Student: The target is the tetracyclin repressor-like C-terminal domain-containing protein from Acidimicrobiales.

Target sequence: MDNVLNGANESIGRLPATKVLSTLGDHLLDDLDGGHGLFLEAVVAARRDPELAARLRERVADEGRRLGKIVDEGTSDGLLDPDLDQQAVVRLAHAIGFGMLLTRSMGLDLPDPDHWHVVISRVLDGLALPPASMPDTTPSGEQR

Starting minibinder: MSKDGDESPSERLFRRVEESREKRGKEFINSPRFEKLMKDVYEYILAKAKDNGDSKEEVEKEFSKKRKKLKKFFAFLFI

Folding the sequences together gives this model.
Amino acid sequence: MDNVLNGANESIGRLPATKVLSTLGDHLLDDLDGGHGLFLEAVVAARRDPELAARLRERVADEGRRLGKIVDEGTSDGLLDPDLDQQAVVRLAHAIGFGMLLTRSMGLDLPDPDHWHVVISRVLDGLALPPASMPDTTPSGEQR
Amino acid sequence: MSKDGDESPSERLFRRVEESREKRGKEFINSPRFEKLMKDVYEYILAKAKDNGDSKEEVEKEFSKKRKKLKKFFAFLFI
């Protein structure tokens, strides 16, 4: 109830964190084709060019740090499960994004946008605070 | 003398990747999808301000701060 007051300056970011992640997921159907093949070409070339590999790793790591801050906002807001490893959540987001880039480059059919949104939403729900932490099981104290 | 004015193939490839990413980032932050996100963020900030008794000035300050942060995030999106 009053948890909003405890994080007044930071609680304003709670809904935006999950909305940011949902927007990222939905976006994967909209704007990937402009550079998807170019990125894949760079990944292949990086296997034999250490300088290129280092530059790509640095760029992906920088994006990962930015995603990590949004994940951290979500866990501090109580919207994302704080027991989940933040690095693993960021890696999942990258895997989904790069996976969509790859499947689109191969010419696989895109999912229906509304159904994609539902699936992304279910994934985000799975990262949320477990329902077993609901007050019904806790406020009574020694209810068992 | 191949280095005069010539990028290596890998240097050119990285530059093209970066240019493509920058273009997509700029396109996204000017897109209806980003504007919808900004509307949702503003409505959330406004709802919380109503519950907390925050002034309209505080709402506008928080929204401006959050909008800047999100513009930077999406403009640097690698994919």

Tutor: Every structure and outcome here is a model's prediction, not a laboratory measurement.

Student: I only have budget for variants that improve binding. Does Y44→K in the binder qualify?

Tutor: It doesn't; predicted binding is flat, so the starting design remains our reference. Y44, in the binder's second helix, rests against target loop residues L15 and P16. Lysine only grazes P16, suggesting the ring contributes little in this design.

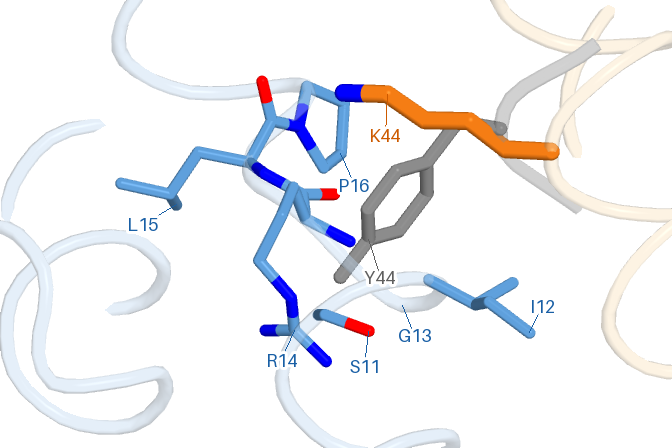
Y44→K beside target L15 and P16, with the old side chain gray, the new one orange and target residues blue. Dashes in these pictures mark polar contacts in a single prediction; the discussion ignores those that don't recur across predictions.

Student: Does R16→F + R33→T compromise binding relative to the reference?

Tutor: Yes, the prediction is weaker. In the first helix, phenylalanine keeps R16's contact with target L38. In the second, R33 lies along target T23, D26 and H27 and forms a salt bridge with D30, while the short threonine hardly reaches that surface. This loss is the likelier cause, though the changes came together.

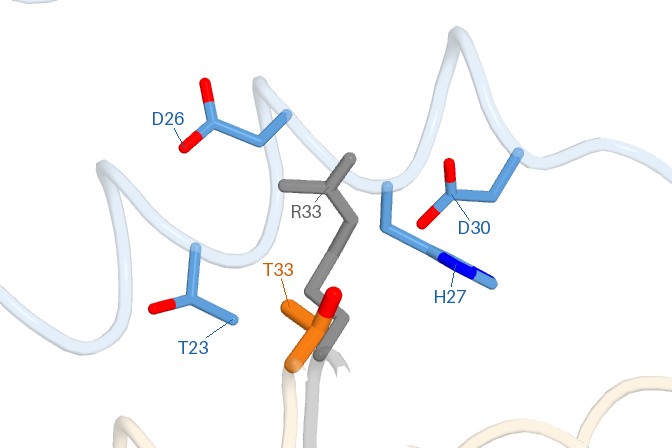
R33→T with target T23, D26, H27 and D30.

Student: S10→L + L37→Q: good idea or bad idea for binding?

Tutor: Bad idea; predicted binding drops sharply. Binder position 10 trades a hydrogen bond to target D49 for nonpolar contact with A45 and L52. Binder L37 sits against target K19, V20 and T23, where glutamine adds hydrogen bonds to T23 and the K19 backbone. Burying a polar amide may cost more than those bonds repay, but either change could be responsible.

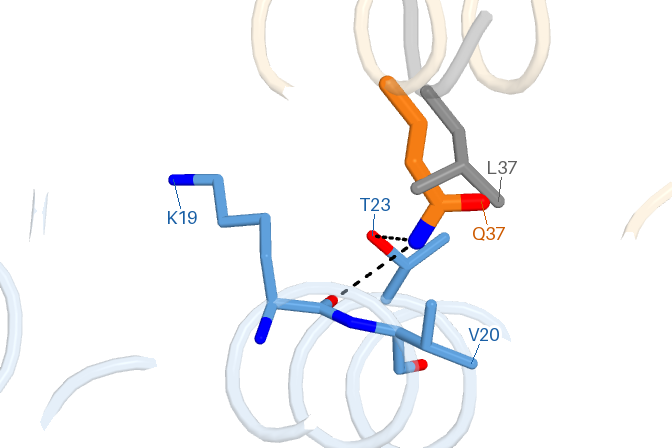
L37→Q with target K19, V20 and T23.

Student: Does F76→H + I79→R earn a place in my budget?

Tutor: No, modelled binding is about level. Histidine preserves the third helix's contact with target R66. At the binder's tip, arginine gives up I79's contacts with target G97 and F98 and only brushes E63, so those contacts appear dispensable.

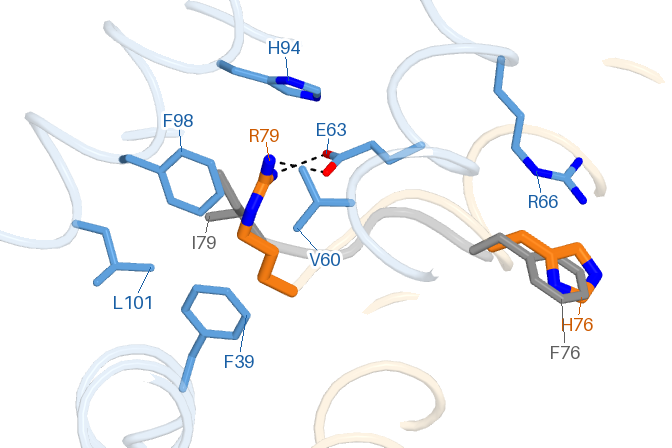
F76→H + I79→R with target E63, R66 and F98.

Student: Does Y44→L + F74→A weaken binding?

Tutor: No, it is predicted to match the reference. Leucine still touches target L15. Alanine loses F74's hold on target V20 and L24, but binder F28 now reaches L24, which may compensate.

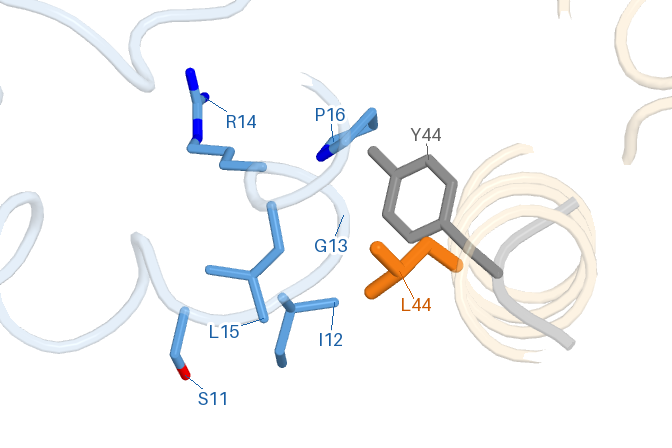
Y44→L with target L15 and P16.

Student: Is F73→I + F76→G a good idea or a bad one?

Tutor: Neither, really. Computed binding holds steady. Isoleucine keeps F73's contacts with target R66 and I70 but loses V20, L24 and L67. Glycine drops the ring's contact with target R66. New backbone hydrogen bonds, from binder G76 to target R59 and binder K72 to target R66, may offset the lost bulk.

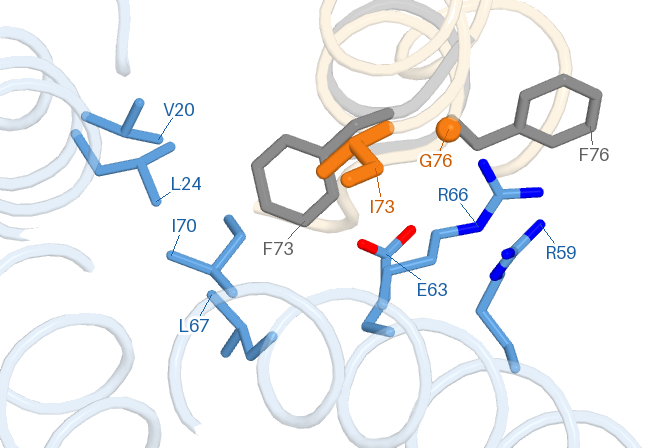
F73→I + F76→G with target V20, L24, R59, R66, L67 and I70.

Student: Does D40→E + L70→M qualify as an improvement?

Tutor: It doesn't; the prediction is flat. The longer glutamate forms a salt bridge with target K19, which aspartate scarcely reached, and methionine takes over leucine's contact with target V20. An extra charge pair need not pay, perhaps because water competes for both partners.

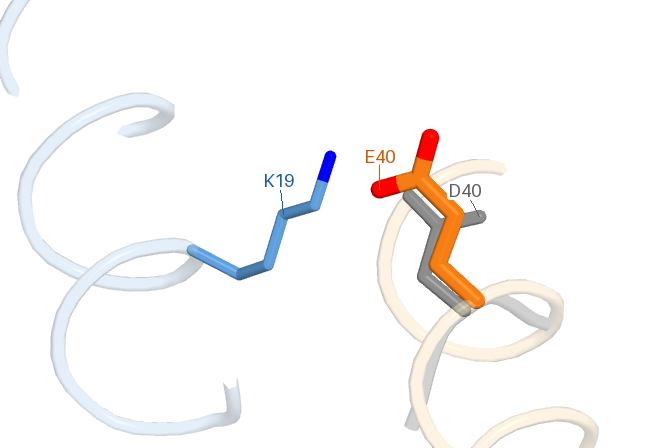
D40→E with target K19.

Student: Does I79→V compromise binding?

Tutor: No, expected binding is much the same. The smaller valine leaves target G97 and F98 and just skims L101, again suggesting that the tip carries little load.

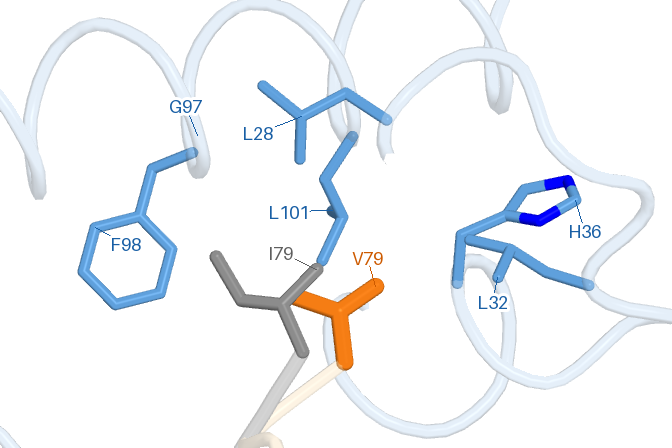
I79→V with target G97, F98 and L101.

Student: And E62→I, good or bad for binding?

Tutor: Good; predicted affinity rises, and this becomes the reference. E62, in the binder's third helix, had no lasting target contact. Isoleucine meets I12 in the target's loop, plausibly giving that greasy side chain a nonpolar partner. Elsewhere, binder F76 gains target D62 and binder I79 gains L101, while binder F78 loses its packing against E63.

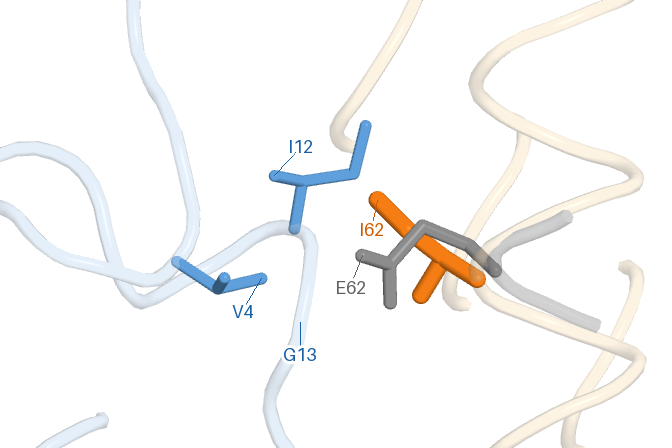
E62→I with target V4, I12 and G13.

Student: Is R33→L worth my budget?

Tutor: No, predicted binding goes down. Leucine still covers target T23, D26 and H27 but cannot form the salt bridge with D30. Some distant contacts also vanish. Both replacements of binder R33 remove the charge and appear in weaker variants, so this acidic patch probably wants a long, positive side chain.

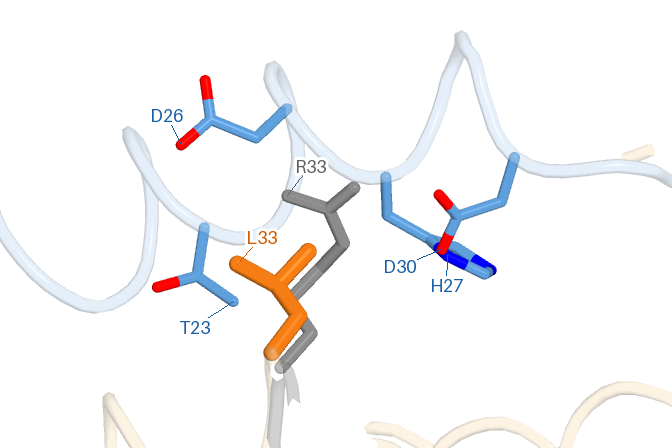
R33→L with target T23, D26, H27 and D30.

Student: Does L77→I cost any binding?

Tutor: No, it matches the reference in the model. Either isomer in the binder's tail touches target L24 and E63. Other contacts shuffle, with binder F73 gaining target V20 as binder L37 and L70 lose it, to no clear net effect.

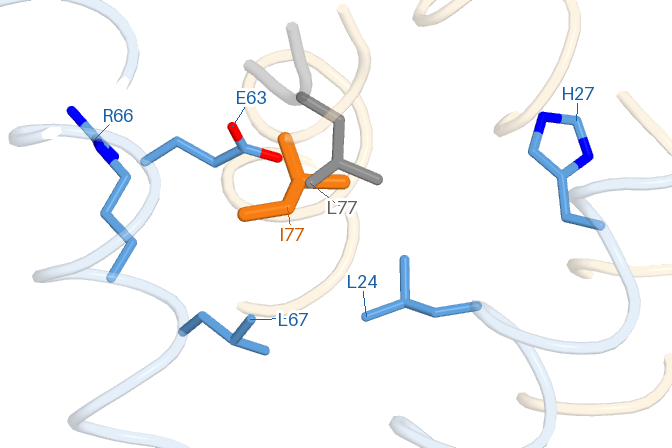
L77→I with target L24 and E63.

Student: F14→L: good idea or bad?

Tutor: Neither; predicted binding holds. F14, in the binder's first helix, spans target L52, R55 and L56. Leucine keeps only R55, and binder E11 loses its salt bridge to that arginine. The contacts don't explain why this is tolerated.

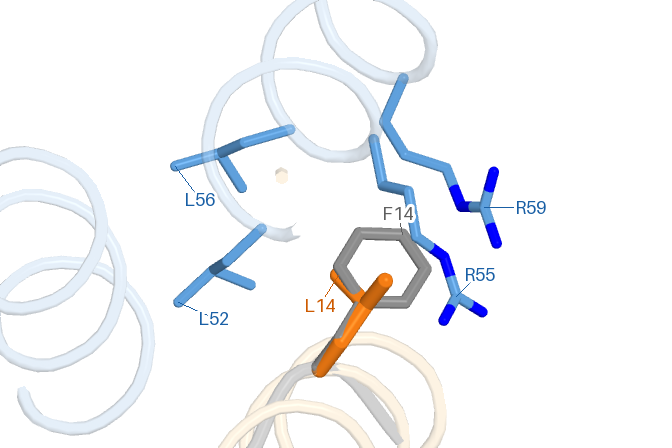
F14→L with target L52, R55, L56 and R59.

Student: Would L13→H + I79→R make the cut?

Tutor: It wouldn't; modelled binding falls. Histidine keeps L13's contact with target A42 and adds E41. Arginine loses I79's snug fit against target G97, F98 and L101, and binder F78 loses target F39 and R59. I79→R was tolerated earlier, which casts suspicion on the polar histidine, but the reference and the accompanying change were different then.

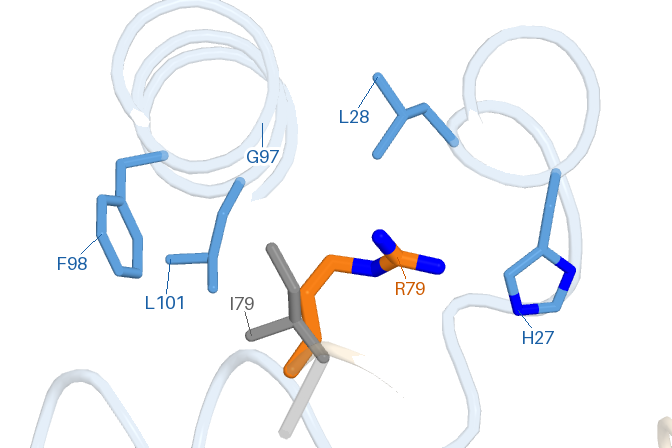
I79→R with target L28, G97, F98 and L101.

Student: Does R21→Q + V41→Y compromise binding?

Tutor: Yes, according to the prediction. Glutamine replaces a like-charge encounter with target R59 by a hydrogen bond, which looks favorable. Tyrosine leaves valine's partner, target P16, for G13 and L15, and hydrogen bonds to the G13 backbone. Binder L37 and L70 both lose target V20, so the larger ring may disturb the fit, though its effect isn't isolated.

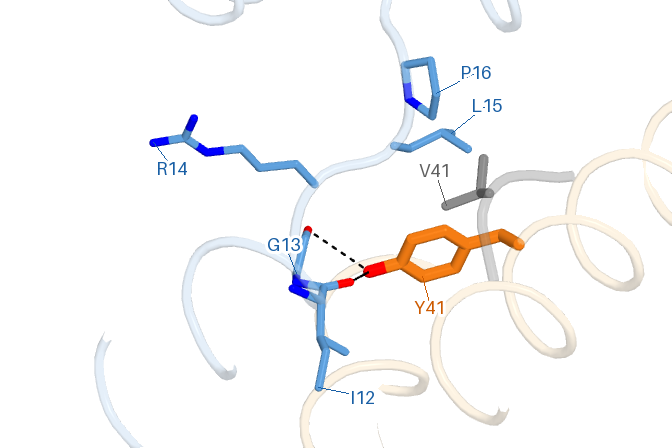
V41→Y with target G13, L15 and P16.

Student: Is L13→I good or bad for binding?

Tutor: Neither. Computed affinity stays level. Isoleucine touches target A42 just as leucine does, so a similar nonpolar side chain seems to serve equally well.

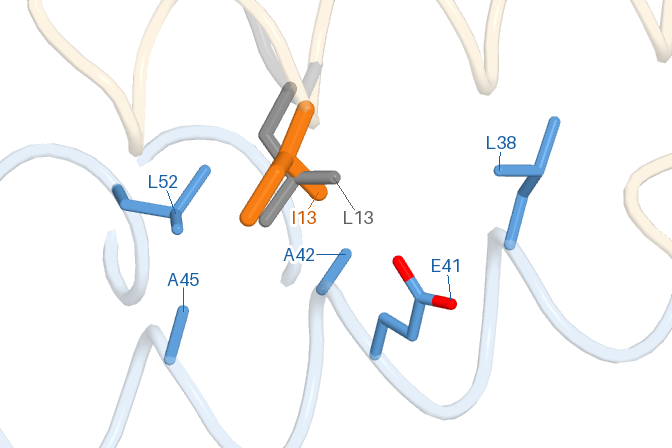
L13→I with target L38, E41 and A42.

Student: Does A49→G + I79→P qualify for my budget?

Tutor: It qualifies; predicted binding goes up, and both changes join E62→I in the reference. In the second helix, glycine gives up alanine's contact with target I12 and lightly touches R14. Proline trades I79's packing for glancing contact with target L32 and L101. Meanwhile, binder K48 and I62 settle against target R14, and binder D54 forms a salt bridge with it. Removing the methyl group may make room for that arginine, but neither change was tried alone.

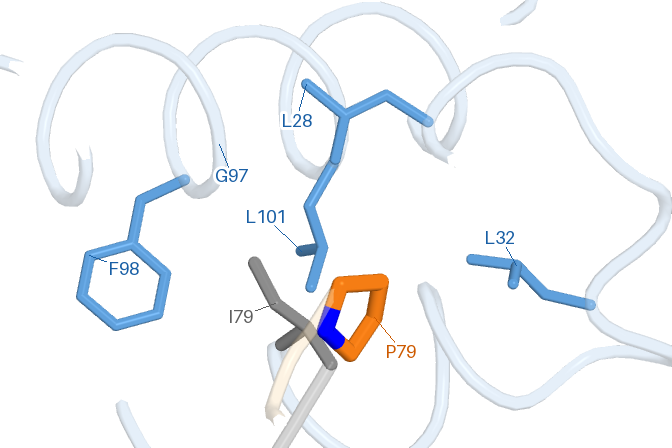
I79→P with target L32, G97, F98 and L101.

Student: Does D54→P compromise binding relative to that reference?

Tutor: Yes, it is expected to bind less well. Proline in this binder loop touches target I12 but forfeits the salt bridge with R14. Binder Y44, K48 and I62 lose R14 too, suggesting that the aspartate holds the arginine in place. Proline's backbone constraint could also contribute.

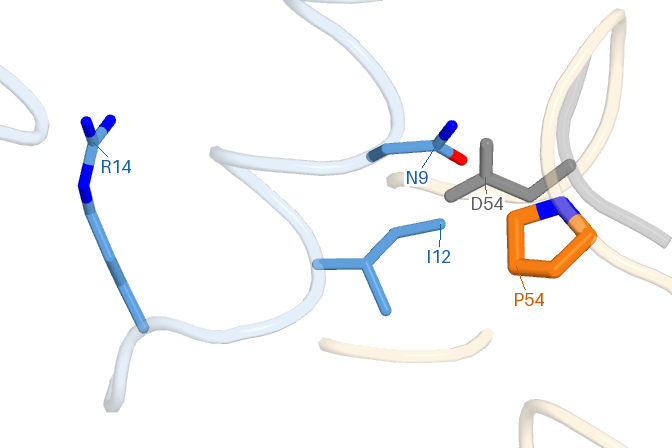
D54→P with target N9, I12 and R14.

Student: I45→R: good idea or bad idea?

Tutor: Bad idea; predicted affinity falls steeply. I45, in the binder's second helix, supports target R14, whereas arginine finds no stable target contact. Binder K48 loses R14, and binder Y44 loses target D77 and L79. A positive charge in place of a nonpolar support probably repels R14 and unsettles the site.

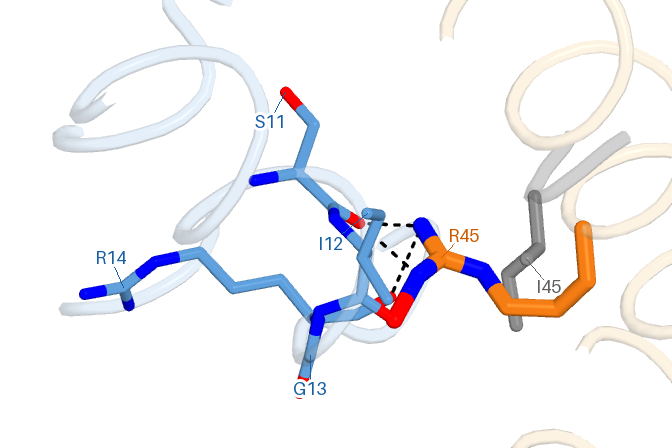
I45→R with target I12, G13 and R14.

Student: Is V17→L + Y44→E an improvement I should budget for?

Tutor: No, predicted binding is far weaker. Leucine keeps V17's contacts with target L38 and F39. In this reference, Y44 nestles among target R14, L15, P16, D77 and L79 and hydrogen bonds to D77. Glutamate merely grazes G13, and binder K48, D54 and I62 all lose R14. Tyrosine was replaceable earlier, so it may matter only once this larger site forms, or an acid may be unwelcome near target D77. V17→L could share the blame.

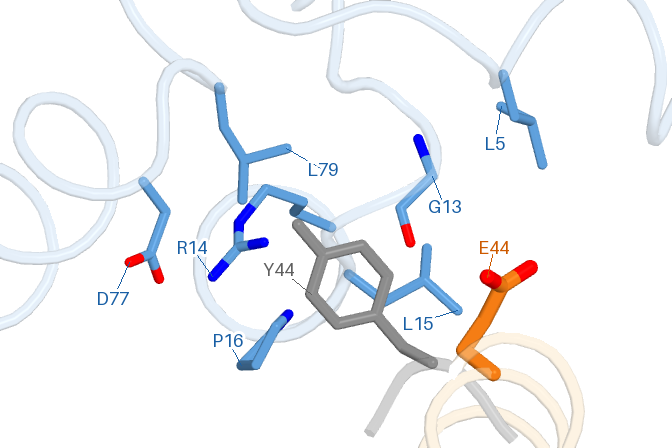
Y44→E with target G13, R14, L15, P16, D77 and L79.

Student: Which design is best overall?

Tutor: The one with A49→G + E62→I + I79→P. It is predicted to bind far better than the start, with a confidently modelled interface.

Its sequence: MSKDGDESPSERLFRRVEESREKRGKEFINSPRFEKLMKDVYEYILAKGKDNGDSKEEVEKIFSKKRKKLKKFFAFLFP

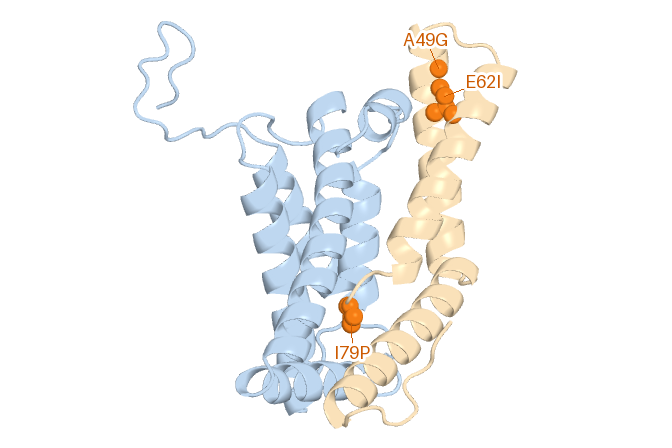
The final complex, with the target pale blue, the binder pale orange and side chains that differ from the start as orange spheres.

Student: What does this target want from a binder?

Tutor: The predictions favor a cradle for target R14: an acid at binder position 54, nonpolar side chains at 45 and 62, and K48 and Y44 alongside. Glycine at 49 and proline at 79 are favored as a pair. They also favor arginine at binder position 33, facing target D30. With less certainty, since their changes came in pairs, they favor keeping binder S10 for its hydrogen bond, compact nonpolar residues at 17 and 41, and leucine at 37 against target V20.

Binder positions 13, 14, 70 and 77 accept similar nonpolar side chains without predicted gain, while 73, 74 and 76 tolerated smaller ones in the starting design. The predictions argue against a positive charge at 45, proline at 54 and stripping the charge from 33. They also caution against giving up nonpolar packing for hydrogen bonds, since extra polar contacts did not reliably improve a design.